# Side-chain swaps in a nanobody modelled against exodeoxyribonuclease 7 small subunit

The target was the exodeoxyribonuclease 7 small subunit from Spiroplasma.

Target sequence: MNKKNFNDLLNEIKNISEKLNDSNTSMEESIELFKKGTELIKEAKDQLTNLEGEVKKVLENNEFINF

Starting nanobody, numbered sequentially along the chain: QVQLVESGGGLVQAGGSLRLSCAVSGRTENIDLVGWFRQAPGKEREFVATILWAVDLKLYADSVKGRFTISRDTAKNMVFLQMNSLKIEDTALYYCAVLLESPNYDAVSPSSYDYWGQGTQVTVSS

This is the structural model for those sequences.
């Protein structure tokens, strides 16, 4: 189905954030982790935006059906 | 289109603390990063800290890590820099800067940031 689900994205972002807060993480590693974190966050945002759009389509298509 | 106003600078003794504020206004919907940079006399503008606006992911320069904390209040469109354990070498003009969403940016490079404030002076004395 999906190659990377939303929960996996959140877990990766959490792990990156923890490493960024670690005092032993070098500046070079921190820059790369931050870049990766921003990319994963953008992907997570895109997934939420797509989900919102799909929910709106369901509601529009089913407006004559009460829940 | 984005306007930035820093405040909170001043004179403080070494070992002391200051909290800088950055008020962000204008067209804010595409903000990706808000960061702090500083420039001491005779030196180039250097990275201090940056924060991802959406989810509070943070990056610090090694020289301030553990002493400074960046934070944001998205409801008020504000970013803060809490500066503790200040050193004489932290004396500089501190700038707030905004990076709008774009592919492939360098979060620590001043050239990647699109909008800048006028700066607020921090002076640390012995």
């Amino acid at each position: 189905m999906n190659k990377k689900n939303f929960n996996d994205l959140l877990n990766e972002i959490k792990n990156i954030s923890e490493k960024l807060n670690d005092s032993n993480t070098s500046m070079e590693e921190s820059i790369e982790l931050f870049k990766k974190g921003t990319e994963l966050i953008k992907e997570a945002k895109d997934q939420l935006t797509n989900l919102e759009g799909e929910v709106k389509k369901v509601l529009e298509n089913n407006e004559f059906i009460n829940f | 289109q984005v306007q930035l106003v820093e405040s909170g600078g001043g004179l403080v003794q070494a070992g002391g603390s200051l909290r800088l504020s950055c008020a962000v206004s204008g067209r804010t919907e595409n903000i990706d990063l808000v960061g702090w940079f500083r420039q001491a006399p005779g030196k180039e503008r250097e990275f201090v800290a940056t924060i991802l606006w959406a989810v509070d992911l943070k990056l610090y320069a090694d020289s301030v890590k553990g002493r400074f904390t960046i934070s944001r209040d998205t409801a008020k469109n504000m970013v803060f820099l809490q500066m503790n354990s200040l050193k004489i070498e932290d004396t500089a003009l501190y700038y707030c800067a905004v990076l709008l969403e774009s592919p492939n940016y360098d979060a620590v490079s001043p050239s990647s940031y699109d909008y800048w404030g006028q700066g607020t002076q921090v002076t640390v004395s012995s």

All structures and binding outcomes described here were computed, and none was measured experimentally.

## 1. p.Ser102Thr

Ser102, in the binder's CDR3, only grazed target Lys42. The p.Ser102Thr mutant was predicted to bind on a par with the starting design, which remained the baseline. Threonine made no lasting contact with the target, suggesting that its extra methyl group had little to reach from this peripheral position.

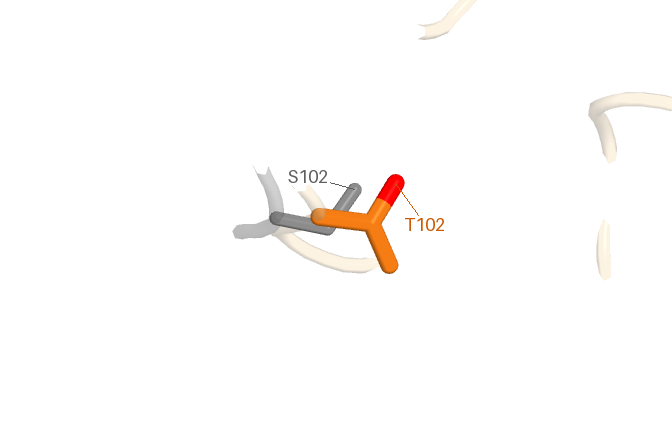
Close-up of p.Ser102Thr, with the old side chain gray and the new one orange; target residues, blue in the close-ups, are too distant to appear here. Each close-up shows one of several predicted models, with close polar atoms joined by dashes; the text goes by what most predictions agree on, which may be fewer bonds.

## 2. p.Leu52Val

Leu52, in CDR2, rested against target Thr38 and Ile41. With p.Leu52Val, the binder was expected to bind better, and this mutant became the baseline. Valine kept Ile41 and exchanged Thr38 for Phe34, while binder Asp32 lost its salt bridge to target Lys42. The shorter side chain probably fitted this hydrophobic face of the helix well enough to outweigh the lost charge pair.

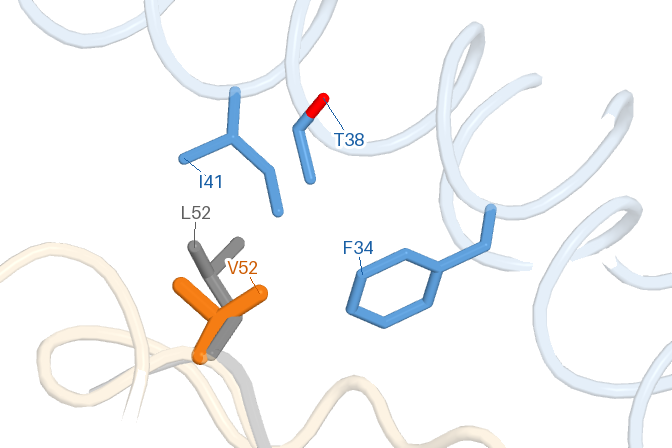
Close-up of p.Leu52Val with target Phe34, Thr38 and Ile41.

## 3. p.Leu59Phe + p.Val108Tyr

Leu59 in CDR2 lay against target Ser30 and Phe34, and Val108 in CDR3 against Ile31. Modelled engagement of the target waned with p.Leu59Phe + p.Val108Tyr, and the pair was dropped. Phe59 added contacts with target Met27 and Ile31, Tyr108 also reached Met27, and binder Lys65 gained a hydrogen bond to the backbone of target Thr25. The two rings may have crowded the same patch, although neither swap could be blamed individually.

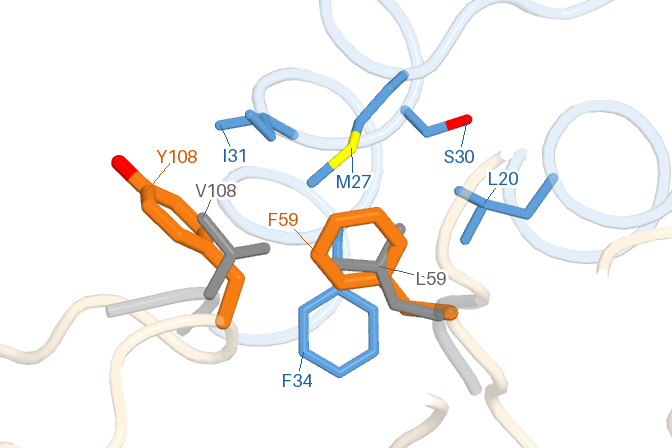
Close-up of p.Leu59Phe + p.Val108Tyr with target Leu20, Met27, Ser30, Ile31 and Phe34.

## 4. p.Leu57Phe

Leu57 in CDR2 sat among target Ser17, Leu20, Phe34, Gly37 and Ile41. Carrying p.Leu57Phe, the modelled complex appeared as stable as the baseline, so leucine was retained. The ring kept those neighbours and extended to Ile13, Ile16 and Thr38. Binder Leu59 gained target Met27, but binder Val52 lost Ile41. This largely nonpolar site seemed roomy enough for a larger hydrophobic group, with no net reward.

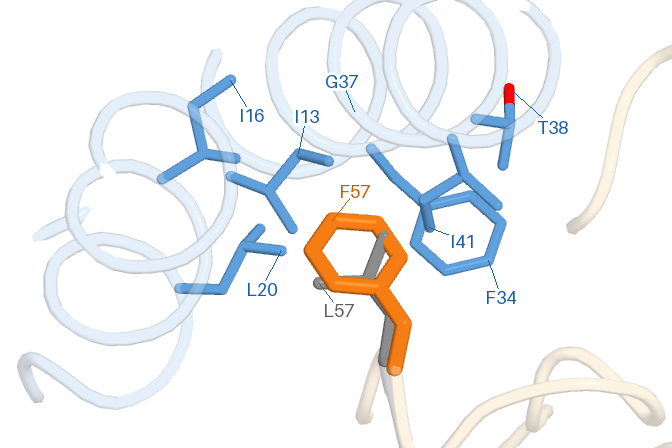
Close-up of p.Leu57Phe with target Ile13, Ile16, Leu20, Phe34, Gly37, Thr38 and Ile41.

## 5. p.Val55Thr + p.Leu59Gln

Within CDR2, Val55 touched target Ile41, while Leu59 met Ser30 and Phe34. Together, p.Val55Thr + p.Leu59Gln greatly weakened predicted binding and were rejected. The binder could not be placed reliably on the target, so no new contacts could be assigned. Both swaps put polar groups where hydrocarbon had faced hydrophobic residues, a plausible cause, but this mutant did not separate their effects.

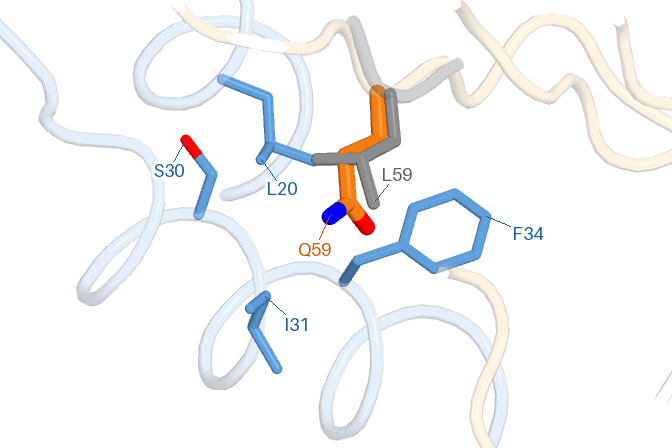
Close-up of p.Leu59Gln with target Leu20, Ser30, Ile31 and Phe34.

## 6. p.Val52Phe

Val52 of the binder contacted target Phe34 and Ile41. Relative to the baseline, p.Val52Phe was predicted to be detrimental, and valine stayed. The ring lay against Thr38, Ile41 and Lys42, away from Phe34. Binder Asp32 regained its salt bridge to Lys42, and backbone hydrogen bonds linked binder Lys65 to target Thr25 and binder Ser102 to Lys42, without compensating. As both leucine and phenylalanine missed Phe34 and trailed valine, the position appeared to suit a compact side chain.

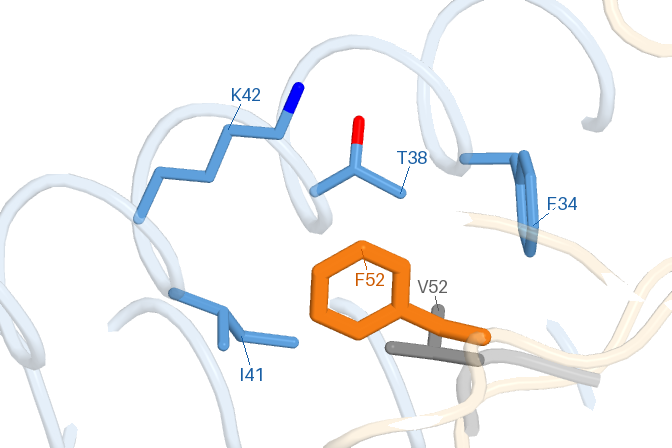
Close-up of p.Val52Phe with target Phe34, Thr38, Ile41 and Lys42.

## 7. p.Leu33Ile + p.Lys58Arg

Leu33 in CDR1 leaned on target Phe34, while Lys58 in CDR2 only brushed Leu20 and Phe34. The p.Leu33Ile + p.Lys58Arg mutant was predicted to bind about as tightly as the baseline and was not adopted. Isoleucine still met Phe34, and arginine remained as marginal as lysine had been. Preserving hydrophobic bulk at one position and positive charge at the other presumably changed little for the target.

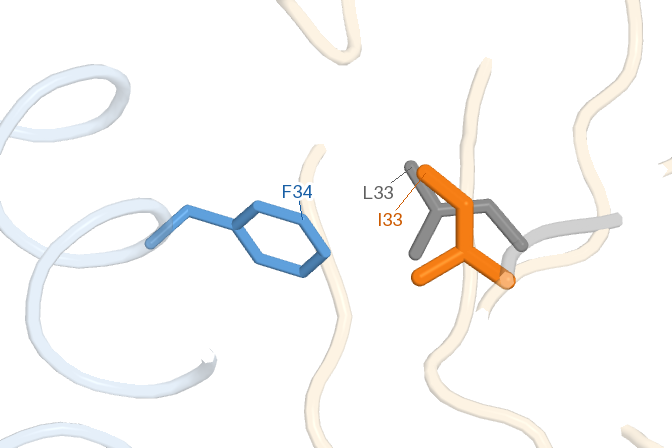
Close-up of p.Leu33Ile with target Phe34.

## 8. p.Leu57His

Binder Leu57 spanned the site formed by target Ser17, Leu20, Phe34, Gly37 and Ile41. With p.Leu57His, the binder was expected to bind far worse, and the swap was discarded. Histidine kept Phe34, Gly37 and Ile41 and hydrogen-bonded to the Phe34 backbone, but lost Ser17 and Leu20. Binder Val52 also lost Ile41. Since phenylalanine had been tolerated, the likely problem was polarity rather than the ring shape: the hydrogen bond probably could not repay the cost of burying an imidazole.

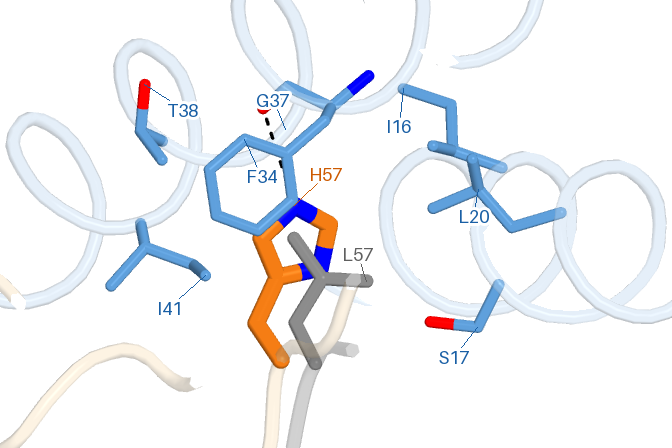
Close-up of p.Leu57His with target Ile16, Ser17, Leu20, Phe34, Gly37, Thr38 and Ile41.

## 9. p.Ser102Thr + p.Val108Thr

In CDR3, Ser102 skimmed target Lys42 and Val108 rested on Ile31. Modelled engagement persisted essentially unchanged with p.Ser102Thr + p.Val108Thr, and the baseline stood. Thr102 only skimmed Lys42, and Thr108 kept the Ile31 contact. Threonine has nearly the shape of valine, and its apparent tolerance suggested that position 108 could accommodate a small, partly polar group.

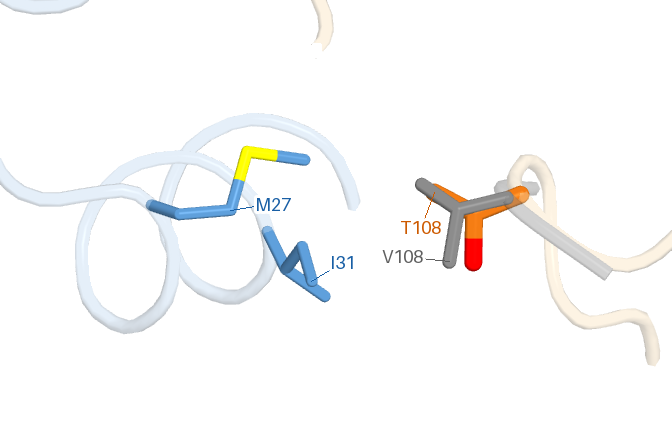
Close-up of p.Val108Thr with target Met27 and Ile31.

## 10. p.Ala54Met

Ala54 in CDR2 had no persistent contact with the target. Carrying p.Ala54Met, the computed complex appeared about as stable as the baseline, and the swap was not kept. Methionine found no stable partner either, although a backbone hydrogen bond appeared between binder Ser102 and target Lys42. The longer side chain probably lay outside the binding surface.

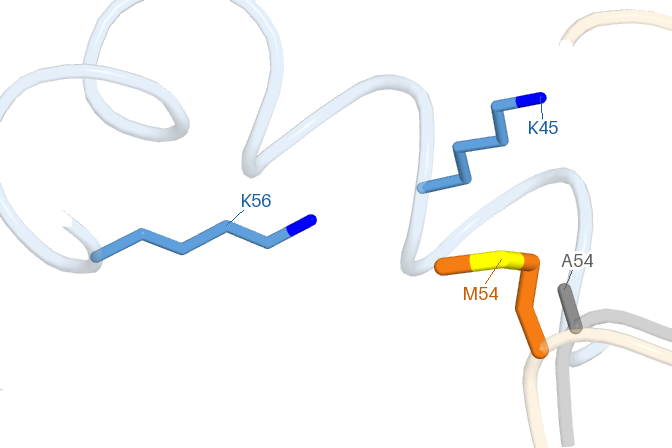
Close-up of p.Ala54Met with target Lys45 and Lys56.

## 11. p.Leu59Gln

Binder Leu59 lay against target Ser30 and Phe34. On its own, p.Leu59Gln sharply weakened predicted binding and was rejected. Glutamine kept both neighbours, added Ile31 and hydrogen-bonded to its backbone, while binder Lys65 bonded to the backbone of target Thr25. These gains probably failed to offset the cost of stripping water from an amide beside Phe34. This swap alone could account for much of the decline in mutant 5, leaving the role of p.Val55Thr unresolved.

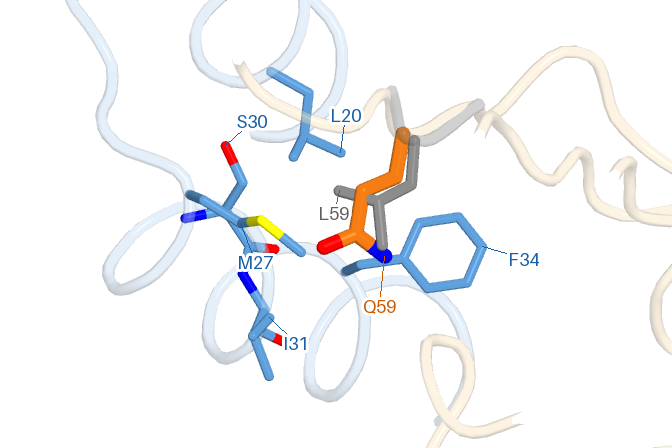
Close-up of p.Leu59Gln with target Leu20, Met27, Ser30, Ile31 and Phe34.

## 12. p.Thr50Val + p.Val108Phe

Thr50 in CDR2 touched target Phe34, and Val108 in CDR3 touched Ile31. The p.Thr50Val + p.Val108Phe combination was predicted to be detrimental to binding and was set aside. Each new residue kept its predecessor's partner, so the contacts did not explain the decline. As in mutant 3, a ring at position 108 may have fitted poorly, but losing the Thr50 hydroxyl could equally have mattered.

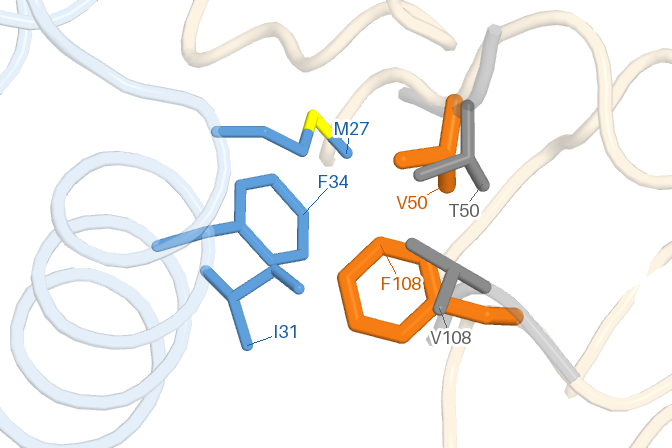
Close-up of p.Thr50Val + p.Val108Phe with target Met27, Ile31 and Phe34.

## 13. p.Leu33Val + p.Thr50Met

Leu33 in CDR1 and Thr50 in CDR2 both bordered target Phe34. The p.Leu33Val + p.Thr50Met mutant was predicted to bind far more loosely than the baseline and was abandoned. No dependable binding arrangement emerged. Shortening one neighbour of Phe34 while lengthening another may have distorted the recess that received its ring, though the share of each swap was unknown.

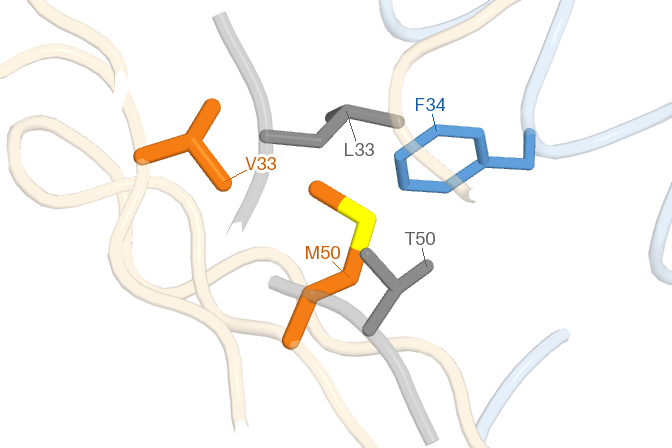
Close-up of p.Leu33Val + p.Thr50Met with target Phe34.

## 14. p.Val55Ala + p.Val108Leu

Val55 in CDR2 met target Ile41, and Val108 in CDR3 met Ile31. With p.Val55Ala + p.Val108Leu, the binder was expected to bind better, and both swaps entered the baseline. Alanine still touched Ile41. Leucine kept Ile31 and reached Met27, which binder framework residue Phe47 no longer contacted. Leucine may have covered this hydrophobic patch without the rigid bulk of a ring, and alanine may have eased the fit at Ile41, but neither was tested alone.

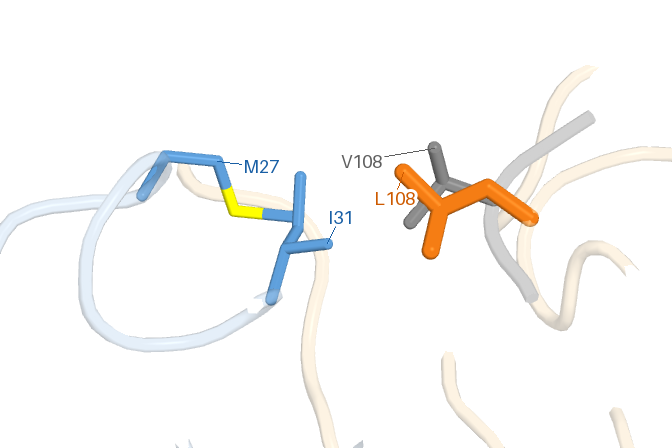
Close-up of p.Val108Leu with target Met27 and Ile31.

## 15. p.Leu33Met + p.Thr50Leu

Binder Leu33 and Thr50 still flanked target Phe34. Modelled engagement diminished with p.Leu33Met + p.Thr50Leu, and neither swap was carried forward. Both new residues touched Phe34 and Met33 also reached Thr38, but binder Ala107 lost its contact with Phe34. Added bulk may have pushed the ring away from CDR3. Every mutant replacing Thr50 had fared worse, although each also carried a second swap.

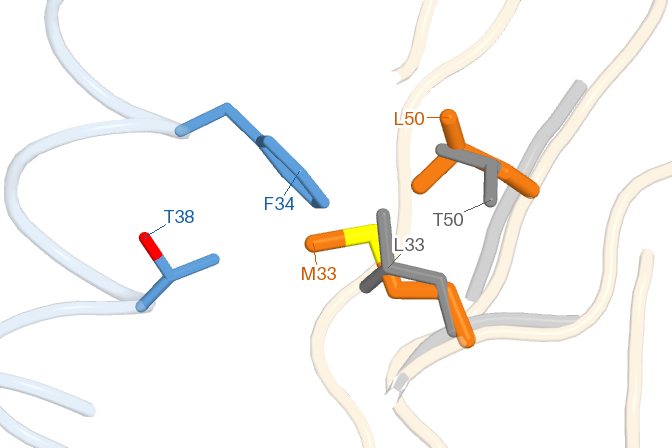
Close-up of p.Leu33Met + p.Thr50Leu with target Phe34 and Thr38.

## 16. p.Asp32Leu

Asp32 in CDR1, originally paired with target Lys42, had no consistent target contact in the baseline. Carrying p.Asp32Leu, the modelled complex appeared similarly stable, so aspartate remained. Leucine settled against Thr38 and Lys42, and binder Val52 also gained Thr38. These contacts with polar residues at the edge of the interface probably buried too little hydrophobic surface to matter.

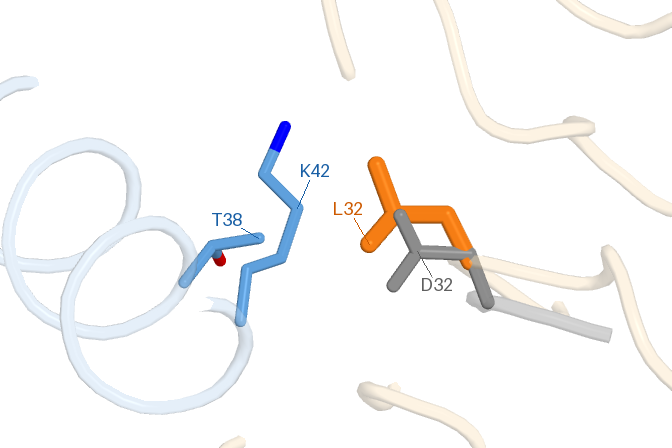
Close-up of p.Asp32Leu with target Thr38 and Lys42.

## 17. p.Ala55Thr + p.Ala107Val

Ala55 in CDR2 touched target Ile41, and Ala107 in CDR3 touched Phe34. Together, p.Ala55Thr + p.Ala107Val weakened predicted binding and were not retained. Both residues kept their partners, but a salt bridge between binder Glu101 and target Lys45 was lost. Larger, branched side chains at these close contacts may have shifted the binder slightly, though either swap could have been responsible.

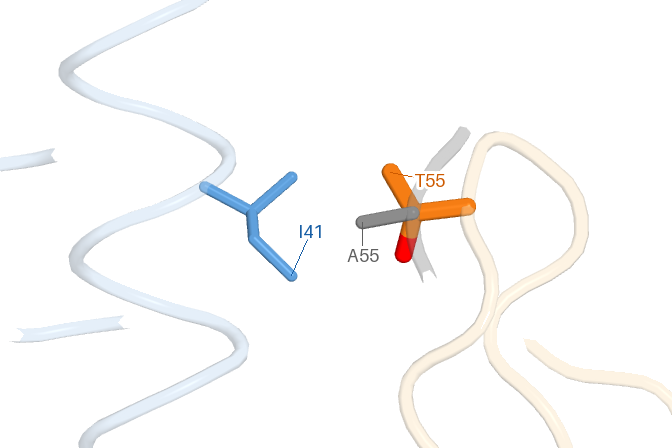
Close-up of p.Ala55Thr with target Ile41.

## 18. p.Asn104Asp

Asn104 in CDR3 made no sustained contact with the target. Relative to the baseline, p.Asn104Asp was predicted to be neutral, and it was not adopted. Aspartate likewise stayed clear of the target, so its negative charge presumably had no partner within reach.

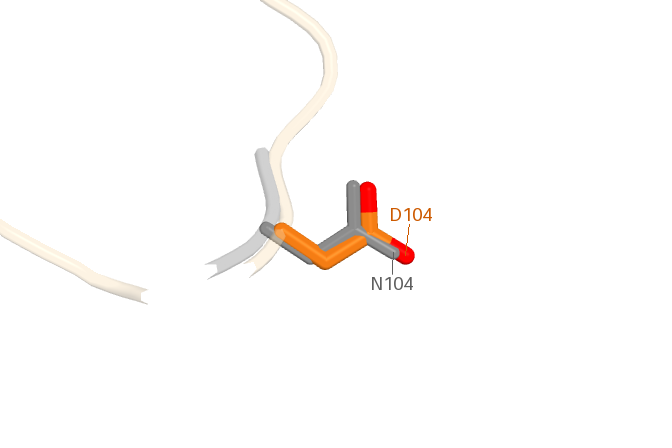
Close-up of p.Asn104Asp, with no target residue near enough to be drawn.

## The final design and the target's preferences

The best design was mutant 14, carrying p.Leu52Val + p.Val55Ala + p.Val108Leu. It was predicted to bind far better than the starting nanobody, with moderate confidence in the modelled interface.

Final sequence: QVQLVESGGGLVQAGGSLRLSCAVSGRTENIDLVGWFRQAPGKEREFVATIVWAADLKLYADSVKGRFTISRDTAKNMVFLQMNSLKIEDTALYYCAVLLESPNYDALSPSSYDYWGQGTQVTVSS

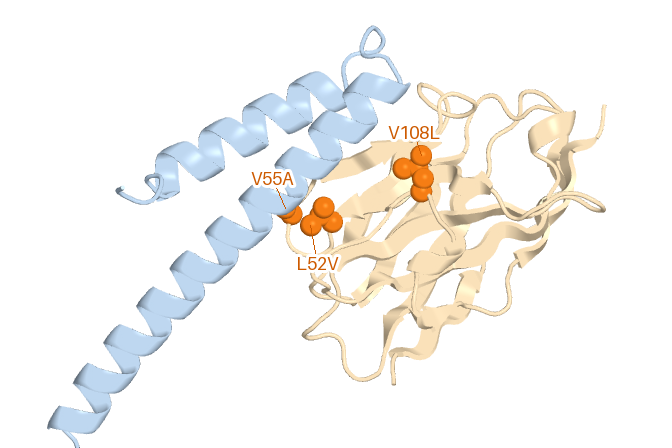
The whole final complex, with the target pale blue, the binder pale orange and the side chains that differ from the start as orange spheres.

The predictions favored a closely fitted hydrophobic surface around target Phe34, which was contacted by binder Leu33, Thr50, Val52, Leu57, Leu59 and Ala107. The clearest preferences were for compact valine at position 52, leucine or phenylalanine at 57, and leucine at 59. Evidence from paired swaps also favored alanine at 55 against target Ile41, leucine at 108 against Met27 and Ile31, leucine or isoleucine at 33, and keeping Thr50 and Ala107. Around this core, binder Asp62 touched target Met27, Lys65 hydrogen-bonded to the backbones of Leu20 and Asp22, and Glu101 paired with Lys45, though none of these binder residues was varied.

The predictions argued most strongly against polar side chains at binder positions 57 and 59, even when they formed hydrogen bonds. They also disfavored a ring at 52 and, less certainly, rings at 59 and 108 or added bulk at 50. The swaps tried at 32, 54, 58, 102 and 104 offered little. Overall, this target appeared to reward well-sized nonpolar side chains along its Met27–Ile41 face more than additional contacts as such.